The stretch of target surface that this binder covers is built mostly from one strand, Thr163 to Glu173, whose exposed backbone offers hydrogen-bonding partners along its edge. Beside it lie the apolar residues Phe8, Pro36, Pro38 and Leu39, and a helix carrying Lys15, a positive charge. The target is the RNA 2',3'-cyclic phosphodiesterase from a cyanobacterium (class Cyanophyceae), possibly a single domain of it.

Target sequence: MRLFVGIFPSASMQKQLYQKADDWCGKLKTKVRLIPPPLLHLTLKFIGNVEKRRMEEVKRAFLAGVGRFSSISFQTQQIMLFPSPSQPRLVAVAIQDNPQLDSAFQFFDSAFTDFGVKSDKRPFRPHITVARSRYWQRETIQPSFFSLIEPITSISLVQSQLTPHGSVYTILESIPVDI

The binder was a nanobody, and residues are numbered sequentially along each chain, not by an antibody scheme.

Starting nanobody sequence: QVQLVESGGGLVQAGGSLRLSCAASGRTFSIGAVGWFRQAPGKEREIVGAITWSGDTTYYADSVRGRVTISRDYAQNTVYLQMNSLKPEDTAVYYCAAISPNIIAGYYPEELFAYWGQGTQVTVSS

Modelled complex:
Amino acid sequence: MRLFVGIFPSASMQKQLYQKADDWCGKLKTKVRLIPPPLLHLTLKFIGNVEKRRMEEVKRAFLAGVGRFSSISFQTQQIMLFPSPSQPRLVAVAIQDNPQLDSAFQFFDSAFTDFGVKSDKRPFRPHITVARSRYWQRETIQPSFFSLIEPITSISLVQSQLTPHGSVYTILESIPVDI
Amino acid sequence: QVQLVESGGGLVQAGGSLRLSCAASGRTFSIGAVGWFRQAPGKEREIVGAITWSGDTTYYADSVRGRVTISRDYAQNTVYLQMNSLKPEDTAVYYCAAISPNIIAGYYPEELFAYWGQGTQVTVSS
């Protein structure tokens, strides 16, 4: 099973992110595929492929986060070519760093070190992928700064399945983020 | 368990309108989205459209776009399919179906729908 730990913004914020992506990506020379609003999310930890026999172990490790998170918010920074304009792989909305979001990242990064594909040690760069492309043209577009803020209400353990029509996510577990 | 019951089917003249209802009961917190499907005689069942249980997102198939509206009544746990400008080719058994709230997708294949109603017949005469 292909798994990650993620945060889904509200439907209202997902619509706003999609509108921003549609407007900004409309200025690209590269043809991109916009991510549908329900699929927009921030990934805290990519776990990777995990055998079904280990799923209870994964769920217990995830649920150890119950009661540990409060007062976390999204705040958007900019929409940009990610990871960089010189080597774009996708279009992302960058999320501003904050200590509470970093703490959540560190907790799940530690909790899942020995499951699936090991993560590298690169710094956490919180972002929401809003568009993808197979082929990138040279782009001179500048990032666009904008500020949308909302509180995070839950963190989810998610199964990801790729189908011919796109991704399907199954929420396996959720834990609350207290106000 | 979720139970879904369609109503409002019947005979209507071409060019007319009809509103179908899908009443949900039981564990309605187990609903993430509701879809309307139809199956004409001798054809595969096809999606007509869908609405999230929150009511904030709708989807419509190209074959009916501009002629149908899906809406929700929160007080009665009911989803409506309003069909206008009906054609004889709209004759079918119409089904409502629901996706579990833990499934998130950008599209609505029949295979994602876990709960199904029994269907209501719509007949459009020329």

Nothing here was measured: the structures and the binding effects alike were computed.

In the starting model the nanobody relied mainly on its third loop, CDR3. Asn102 and Ile104 paired with the target strand through their backbones, Ile103 lay against the target's Thr170, and Tyr107 reached the target's Thr163, His165 and Val168. From CDR2, the backbone of Asp56 hydrogen-bonded to the target's Lys15. Each variant below was compared with the parent sequence, meaning the best design up to that point.

## Variant 1: proline in place of Asn102, leucine in place of Ile104

Asn102 of the nanobody paired backbone to backbone with the target's Ile171, and its side chain hydrogen-bonded to the backbone of that same residue while also resting against it. Ile104 sat against the target's Phe8, Pro38 and Ile171, with a backbone hydrogen bond to Tyr169. The double substitution scored below the parent sequence, which was kept. The binder settled into a different pose: Pro102 now lay against the target's Pro36, Leu39 and Gly166, and Leu104 against Tyr169 and Ile171, with the backbone bonds at both positions gone. A likely reason is that proline, with no polar side chain and a restricted backbone, could not replace what Asn102 did.

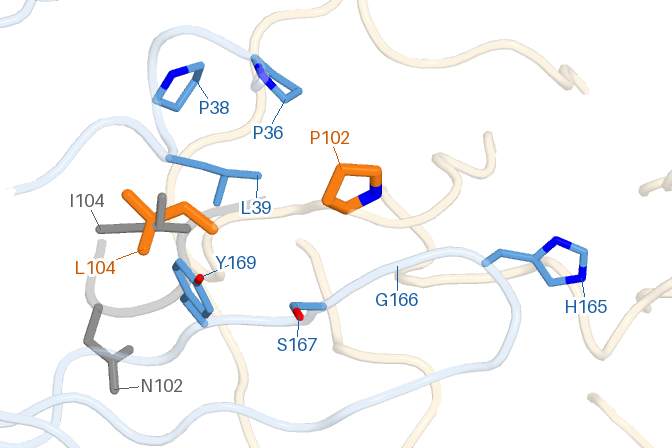
Close-up of proline in place of Asn102 and leucine in place of Ile104, with the old side chains in gray, the new ones in orange and target residues including Pro36, Leu39, Gly166 and Tyr169 in blue. Here and below, any dashes link polar atoms that lie close in one sampled model; the description keeps to bonds found in a majority of the models.

## Variant 2: leucine in place of Ile103, phenylalanine in place of Tyr107

Ile103 of the nanobody packed on the target's Thr170. Tyr107 hydrogen-bonded to the target's Thr163 and lay against His165 and Val168. Phenylalanine keeps the aromatic ring but drops the hydroxyl; leucine is an apolar side chain of the same size as isoleucine. Computed binding went down by a large margin, and the parent sequence stayed. The model could not place this variant reliably, so there are no new contacts to read, and the two substitutions cannot be separated. Such mild changes do not by themselves explain so large a loss.

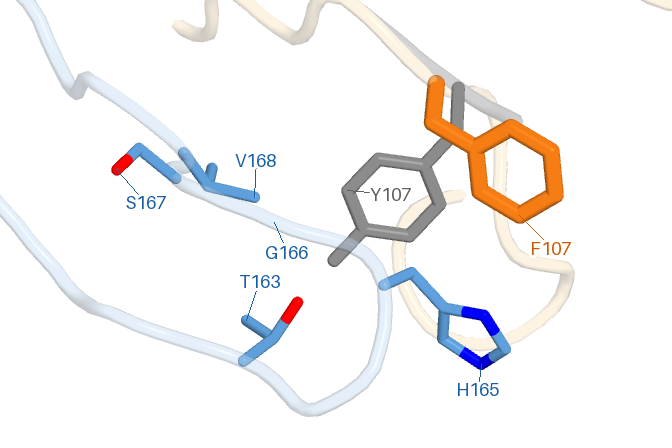
Close-up of phenylalanine in place of Tyr107, with target residues Thr163, His165, Gly166, Ser167 and Val168.

## Variant 3: leucine in place of Gly106

Gly106, in the middle of CDR3, made only slight contact with the target's Pro36, Leu39 and Ser167. The single substitution added a bulky apolar side chain next to apolar neighbors. It was nonetheless expected to hurt, and the parent sequence was kept. No trustworthy pose came out, so the evidence is indirect, but the loop probably had little room for a large side chain here.

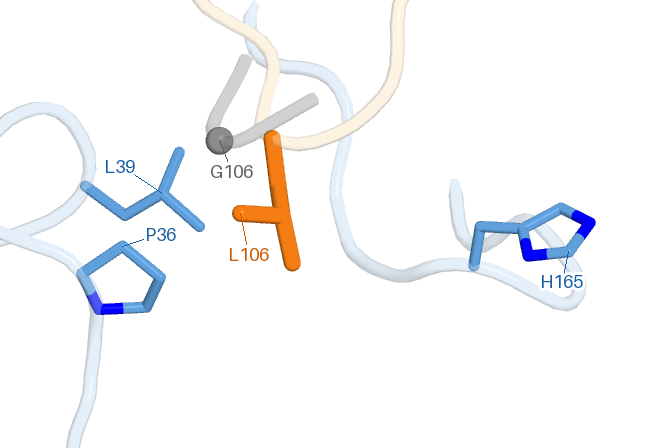
Close-up of leucine in place of Gly106, with target residues Pro36, Leu39 and His165.

## Variant 4: serine in place of Pro109

Pro109, further along CDR3, had no lasting contact with the target. Serine is smaller, polar and less rigid. This variant scored far above the parent sequence and replaced it. The only new contact was a light touch between Ser109 and the target's His165, too little to account for the size of the predicted gain. A more flexible loop may have contributed, though the contacts do not show it.

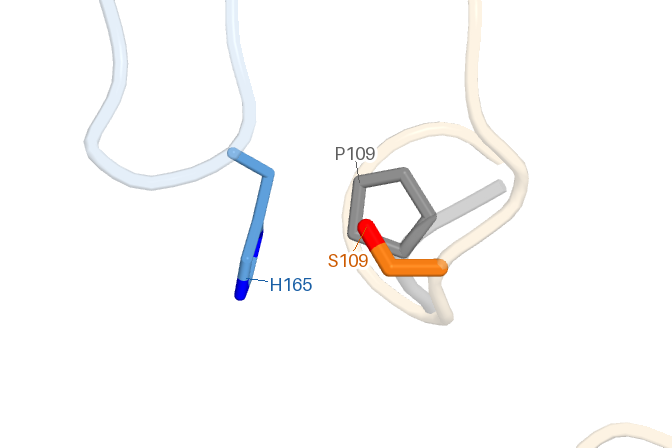
Close-up of serine in place of Pro109, with target residue His165.

## Variant 5: asparagine in place of Asp56, isoleucine in place of Asn102

Asp56 held the target's Lys15 with a backbone hydrogen bond. Asn102 still paired with the target's Ile171 through its backbone, bonded to that residue's backbone with its side chain, and packed on it. Asparagine removes a negative charge at position 56; isoleucine replaces a polar side chain with an apolar one at position 102. The pair was expected to hurt badly, and the parent sequence was retained. The model gave no dependable pose. Isoleucine cannot make the side-chain hydrogen bond that Asn102 made, which may be part of the loss, but the change at position 56 came with it.

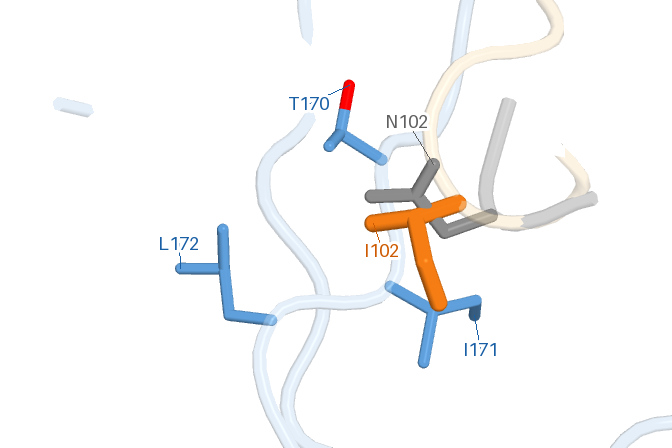
Close-up of isoleucine in place of Asn102, the variant laid onto the earlier design's pose, with target residues Thr170, Ile171 and Leu172.

## Variant 6: glutamate in place of Asp56, asparagine in place of Ile104, phenylalanine in place of Tyr107

Asp56 made its backbone bond to the target's Lys15, and glutamate would keep the charge on a longer side chain. Ile104 packed on the target's Phe8, Pro38 and Ile171 and paired with Tyr169 through its backbone. Tyr107 bonded to the target's Thr163 and lay against His165, Gly166 and Val168. Computed binding fell far below that of the parent sequence, which went forward unchanged. Again no pose could be trusted. Polar asparagine is a poor match for the apolar surroundings of position 104, a plausible contributor that this triple substitution cannot isolate.

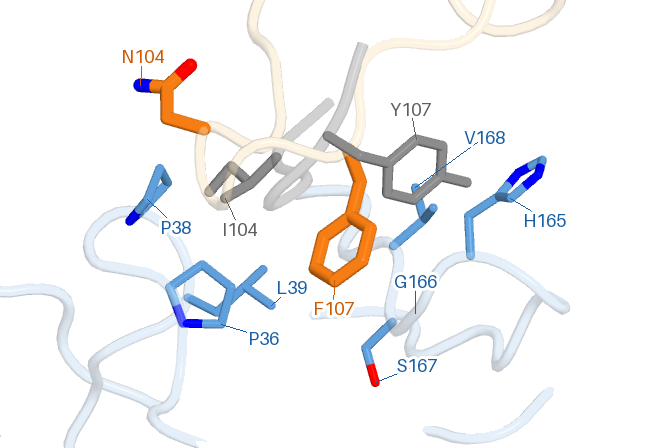
Close-up of asparagine in place of Ile104 and phenylalanine in place of Tyr107, the variant laid onto the earlier design's pose, with target residues including Pro36, Pro38, His165 and Val168.

## Variant 7: arginine in place of Asn102, leucine in place of Ile104

Asn102 bonded to the target's Ile171 through both backbone and side chain. Ile104 packed on the target's Phe8, Pro38 and Ile171, with its backbone bonded to Tyr169. Here a long, positively charged side chain replaced a short polar one, while position 104 stayed apolar. This variant scored above the parent sequence and took its place. Arg102 kept the backbone pairing and the packing on Ile171, and its side chain now bonded to the backbones of both Ile171 and Leu172. Leu104 kept its backbone bond to Tyr169 and packed on Phe8, Tyr169 and Ile171. The longer reach of arginine probably helped, although leucine's share is unknown.

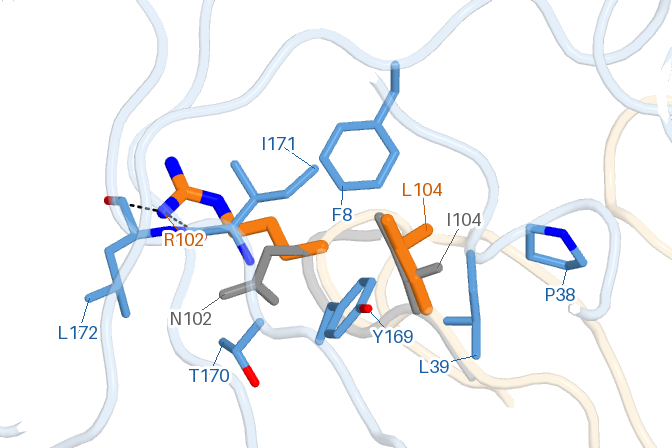
Close-up of arginine in place of Asn102 and leucine in place of Ile104, with target residues including Phe8, Tyr169, Ile171 and Leu172.

## Variant 8: lysine in place of Arg102, proline in place of Ile103, phenylalanine in place of Leu104

These three neighbors lay along the target strand. Arg102 bonded to the backbones of the target's Ile171 and Leu172, Ile103 packed on Thr170, and Leu104 packed on Phe8, Tyr169 and Ile171 while its backbone held Tyr169. Lysine preserves the charge at position 102, and phenylalanine is apolar but larger than leucine. The combination was predicted to be much worse, so the parent sequence remained. The model found no reliable placement. Proline's restricted backbone, set between two residues that pair with the strand, is a reasonable suspect, but not an isolated one.

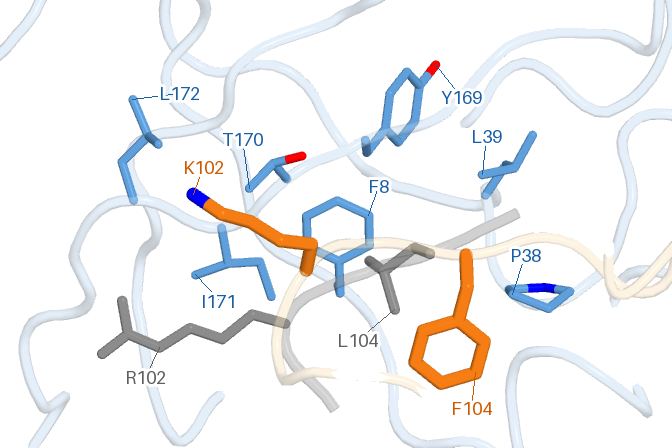
Close-up of lysine in place of Arg102 and phenylalanine in place of Leu104, the variant laid onto the earlier design's pose, with target residues including Phe8, Tyr169, Ile171 and Leu172.

## Variant 9: histidine in place of Arg102, glutamine in place of Gly106, histidine in place of Tyr107

Arg102 held the target's Ile171 and Leu172 as before. Gly106 only grazed the target's Pro36 and Leu39, and Tyr107 bonded to Thr163 while lying against His165, Gly166 and Val168. The triple substitution scored far below the parent sequence and was not carried forward. Its pose was too uncertain to interpret. Glutamine's bulk at position 106 may have been one problem, in line with the leucine tried there, but any of the three changes could have mattered.

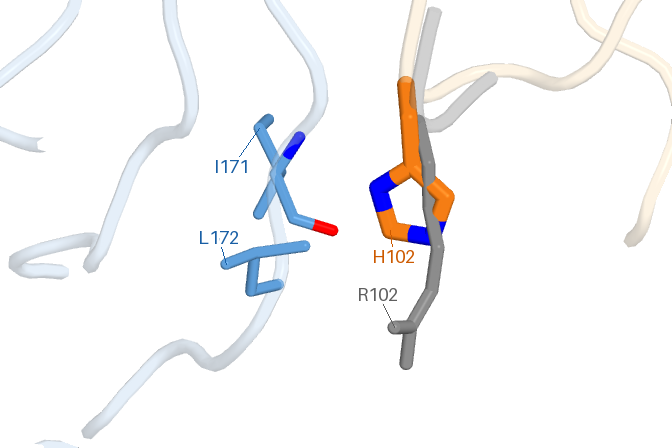
Close-up of histidine in place of Arg102, the variant laid onto the earlier design's pose, with target residues Ile171 and Leu172.

## Variant 10: arginine in place of Ile99, lysine in place of Pro101, phenylalanine in place of Tyr107

Ile99 and Pro101 had no stable contact with the target. Tyr107 bonded to the target's Thr163 and packed on His165, Gly166 and Val168. Two positive charges therefore entered CDR3 as one hydroxyl left it. Computed binding went up, and this became the parent sequence. Arg99 and Lys101 still made no steady contact. Phe107 lost the bond to Thr163 but kept its packing on His165, Gly166 and Val168, which suggests that the aromatic ring mattered more than the hydroxyl in this setting. The contacts do not show where the gain came from.

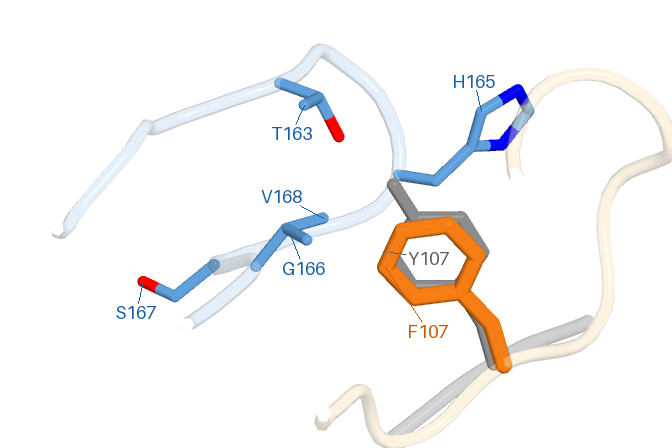
Close-up of phenylalanine in place of Tyr107, with target residues Thr163, His165, Gly166, Ser167 and Val168.

## Variant 11: proline in place of Arg102

Arg102 paired with the target's Ile171 through its backbone, packed on it, and used its side chain to bond to the backbones of Ile171 and Leu172. This time the position was tested alone. Proline was expected to hurt severely, and the parent sequence was kept. No pose could be relied on, but proline has no polar side chain to make arginine's hydrogen bonds, which probably explains much of the loss.

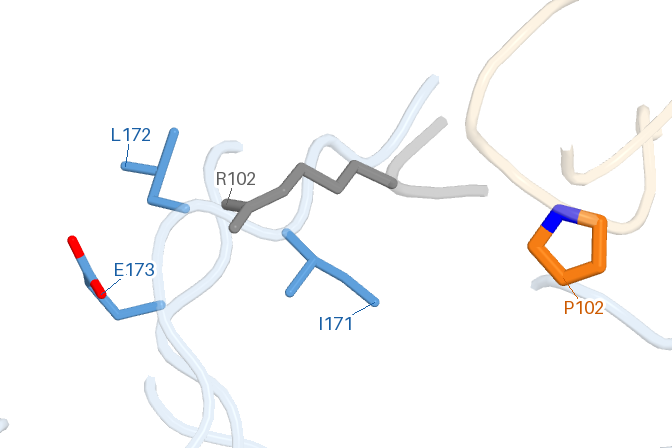
Close-up of proline in place of Arg102, the variant laid onto the earlier design's pose, with target residues Ile171, Leu172 and Glu173.

## Variant 12: alanine in place of Gly106

Gly106 did no more than brush the target's Pro36. Alanine is the smallest possible addition of a side chain, a single methyl group. Even so, the variant scored far below the parent sequence, which stayed in place. The model again offered no dependable pose. The position seems to tolerate added bulk poorly, though such a slight contact does not explain why the drop was so large.

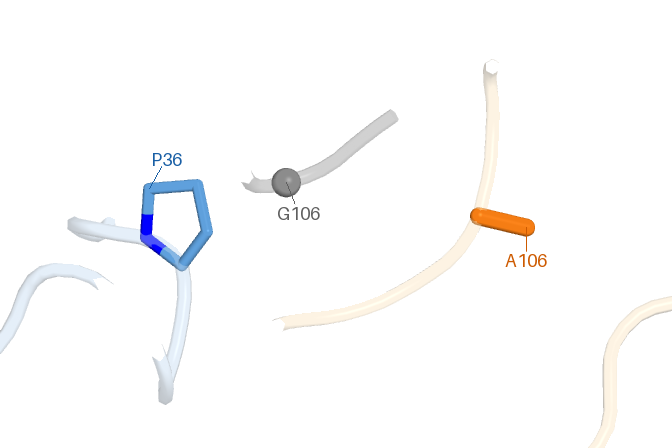
Close-up of alanine in place of Gly106, the variant laid onto the earlier design's pose, with target residue Pro36.

## Variant 13: asparagine in place of Asp56, glutamine in place of Arg102, tyrosine in place of Leu104

In the current parent sequence, Asp56 formed a salt bridge with the target's Lys15 as well as its backbone bond. Arg102 bonded to the target's Ile171 and Leu172, and Leu104 packed on Phe8, Tyr169 and Ile171. The three substitutions together lowered computed binding, and the parent sequence was retained. Asn56 now made only a faint contact with Lys15. Gln102 kept the backbone pairing and the packing on Ile171 but lost the side-chain bonds. Tyr104 kept its backbone bond to Tyr169 and packed on Phe8 and Ile171. Neutral asparagine cannot form a salt bridge, a likely part of the loss.

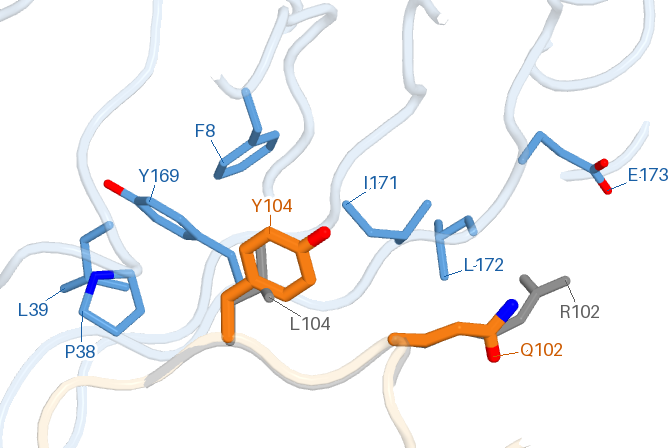
Close-up of glutamine in place of Arg102 and tyrosine in place of Leu104, with target residues including Phe8, Tyr169, Ile171 and Leu172.

## Variant 14: glycine in place of Arg102, methionine in place of Leu112

Arg102 made its backbone and side-chain bonds to the target strand, and Leu112, near the end of CDR3, packed on the target's Val168. The result was predicted to be far worse than the parent sequence, which went forward. Met112 still packed on Val168. Gly102 kept only the backbone pairing with Ile171. With no side chain, glycine gave up the rest of arginine's contacts, so the visible damage was at position 102, though the methionine was not tested separately.

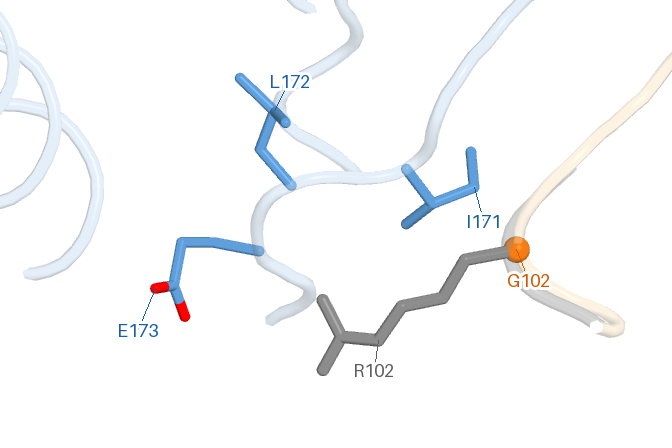
Close-up of glycine in place of Arg102, with target residues Ile171, Leu172 and Glu173.

## Variant 15: proline in place of Asp56, valine in place of Gly106

Asp56 held the target's Lys15 by salt bridge and backbone bond, while Gly106 barely met Pro36. The pair scored below the parent sequence and was set aside. Pro56 had no steady contact with the target. Val106 packed on the target's Pro36 and Pro38, and the nanobody's Ala105 gained packing on Val168. The added apolar contact apparently did not make up for losing the charged partner of Lys15, if that loss was the cause.

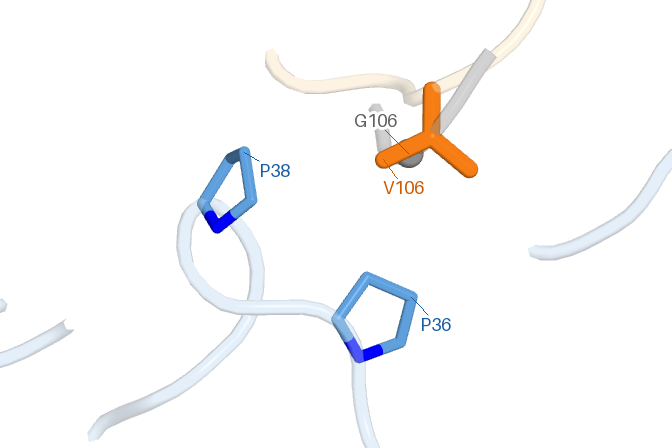
Close-up of valine in place of Gly106, with target residues Pro36 and Pro38.

## Variant 16: serine in place of Leu104, isoleucine in place of Ala105, glycine in place of Phe107

Leu104 packed on the target's Phe8, Tyr169 and Ile171 and bonded to Tyr169 through its backbone. Ala105 lightly touched Pro38, Leu39, Ser167 and Val168, and Phe107 packed on His165, Gly166 and Val168. Computed binding dropped steeply, leaving the parent sequence as it was. The binder took up a different pose, with Ser104 against the target's Arg33, Ile105 against Pro36, and Gly107 without steady contact. Removing two large apolar side chains at once probably cost the loop its hold.

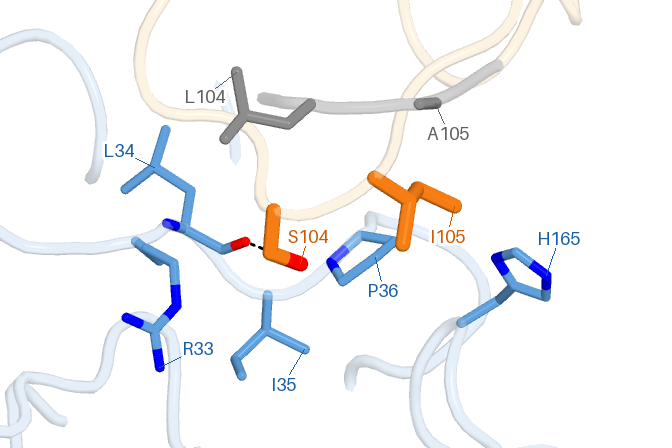
Close-up of serine in place of Leu104 and isoleucine in place of Ala105, the old binder laid onto the new pose, with target residues including Arg33, Pro36 and His165.

## Variant 17: aspartate in place of Phe107, glutamine in place of Ser109

Phe107 lay against the target's His165, Gly166 and Val168, and Ser109 touched His165 lightly. The double substitution was expected to hurt greatly, and the parent sequence held. The pose shifted, and neither Asp107 nor Gln109 kept a steady contact. A small, charged side chain is a poor replacement for an aromatic ring that worked by packing, which may explain much of the result.

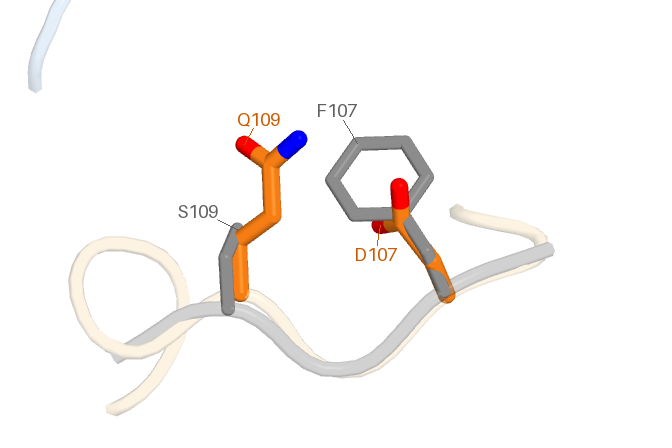
Close-up of aspartate in place of Phe107 and glutamine in place of Ser109, the old binder laid onto the new pose, with no target residue close enough to be drawn.

## Variant 18: serine in place of Leu104, lysine in place of Ser109, methionine in place of Glu111

Leu104 packed on the target's Phe8, Tyr169 and Ile171 and held Tyr169 through its backbone. Ser109 and Glu111 each made slight contact with His165. This variant scored far below the parent sequence, which was kept. No reliable pose was produced. Serine lacks the apolar bulk of Leu104, a likely weakness, but the other two changes may have contributed.

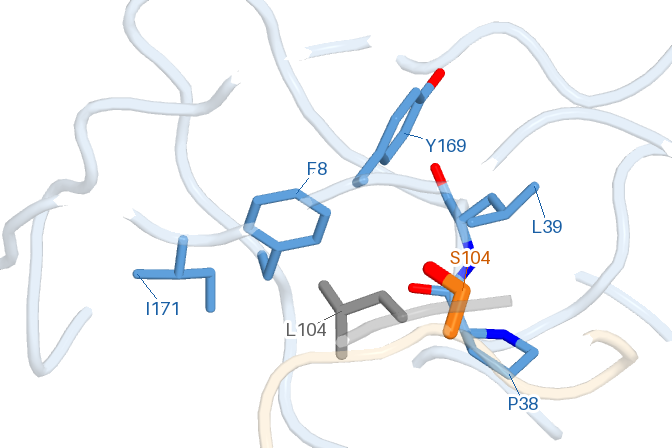
Close-up of serine in place of Leu104, the variant laid onto the earlier design's pose, with target residues Phe8, Pro38, Leu39, Tyr169 and Ile171.

## The best design

The best design was the parent sequence left standing after the last variant, the one set by variant 10. It differed from the start by Arg99, Lys101, Arg102, Leu104, Phe107 and Ser109, it scored far above it, and its interface was modelled with confidence.

Final nanobody sequence: QVQLVESGGGLVQAGGSLRLSCAASGRTFSIGAVGWFRQAPGKEREIVGAITWSGDTTYYADSVRGRVTISRDYAQNTVYLQMNSLKPEDTAVYYCAARSKRILAGFYSEELFAYWGQGTQVTVSS

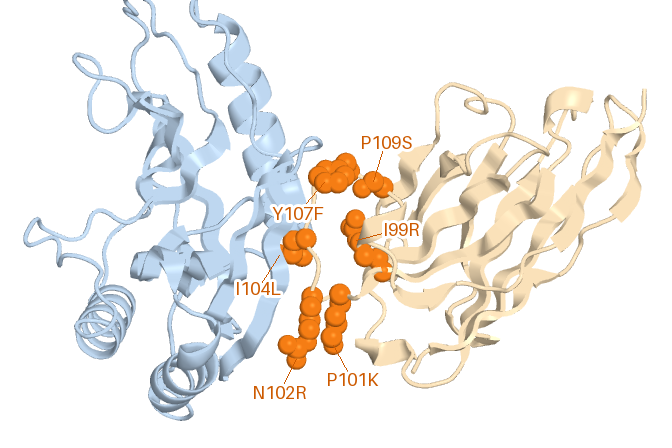
The whole final complex, with the target in pale blue, the binder in pale orange and the side chains that differ from the start as orange spheres.

## What this target wants from a binder

The predictions favor a CDR3 that runs along the target strand and pairs with its backbone. Position 102 favored a long, polar side chain, best filled by arginine, that bonds to the backbones of the target's Ile171 and Leu172. Proline there did badly even alone; isoleucine, lysine, histidine, glutamine and glycine all appeared in losing variants, but always in company.

Position 104 favored a mid-sized apolar residue, isoleucine or leucine, against the target's Phe8 and Ile171. Asparagine, serine, phenylalanine and tyrosine appeared only in combinations that lost. Ile103, against Thr170, is best left alone on present evidence, since leucine and proline were tried only alongside other changes.

Position 107 favored an aromatic ring against the target's His165, Gly166 and Val168. Phenylalanine served in the best design, yet it also appeared in two losing combinations, so its advantage over tyrosine is unproven. Histidine, glycine and aspartate fared badly, again in company.

Position 106 should stay glycine: alanine and leucine each lowered computed binding on their own. Serine at position 109 gave a large predicted gain alone, for reasons the contacts do not reveal. At position 56, aspartate offered a negative charge to the target's Lys15, and every replacement came in a losing combination. Leu112 added packing on Val168. The positive charges at positions 99 and 101 arrived with a gain but touched nothing steadily, so their value remains open.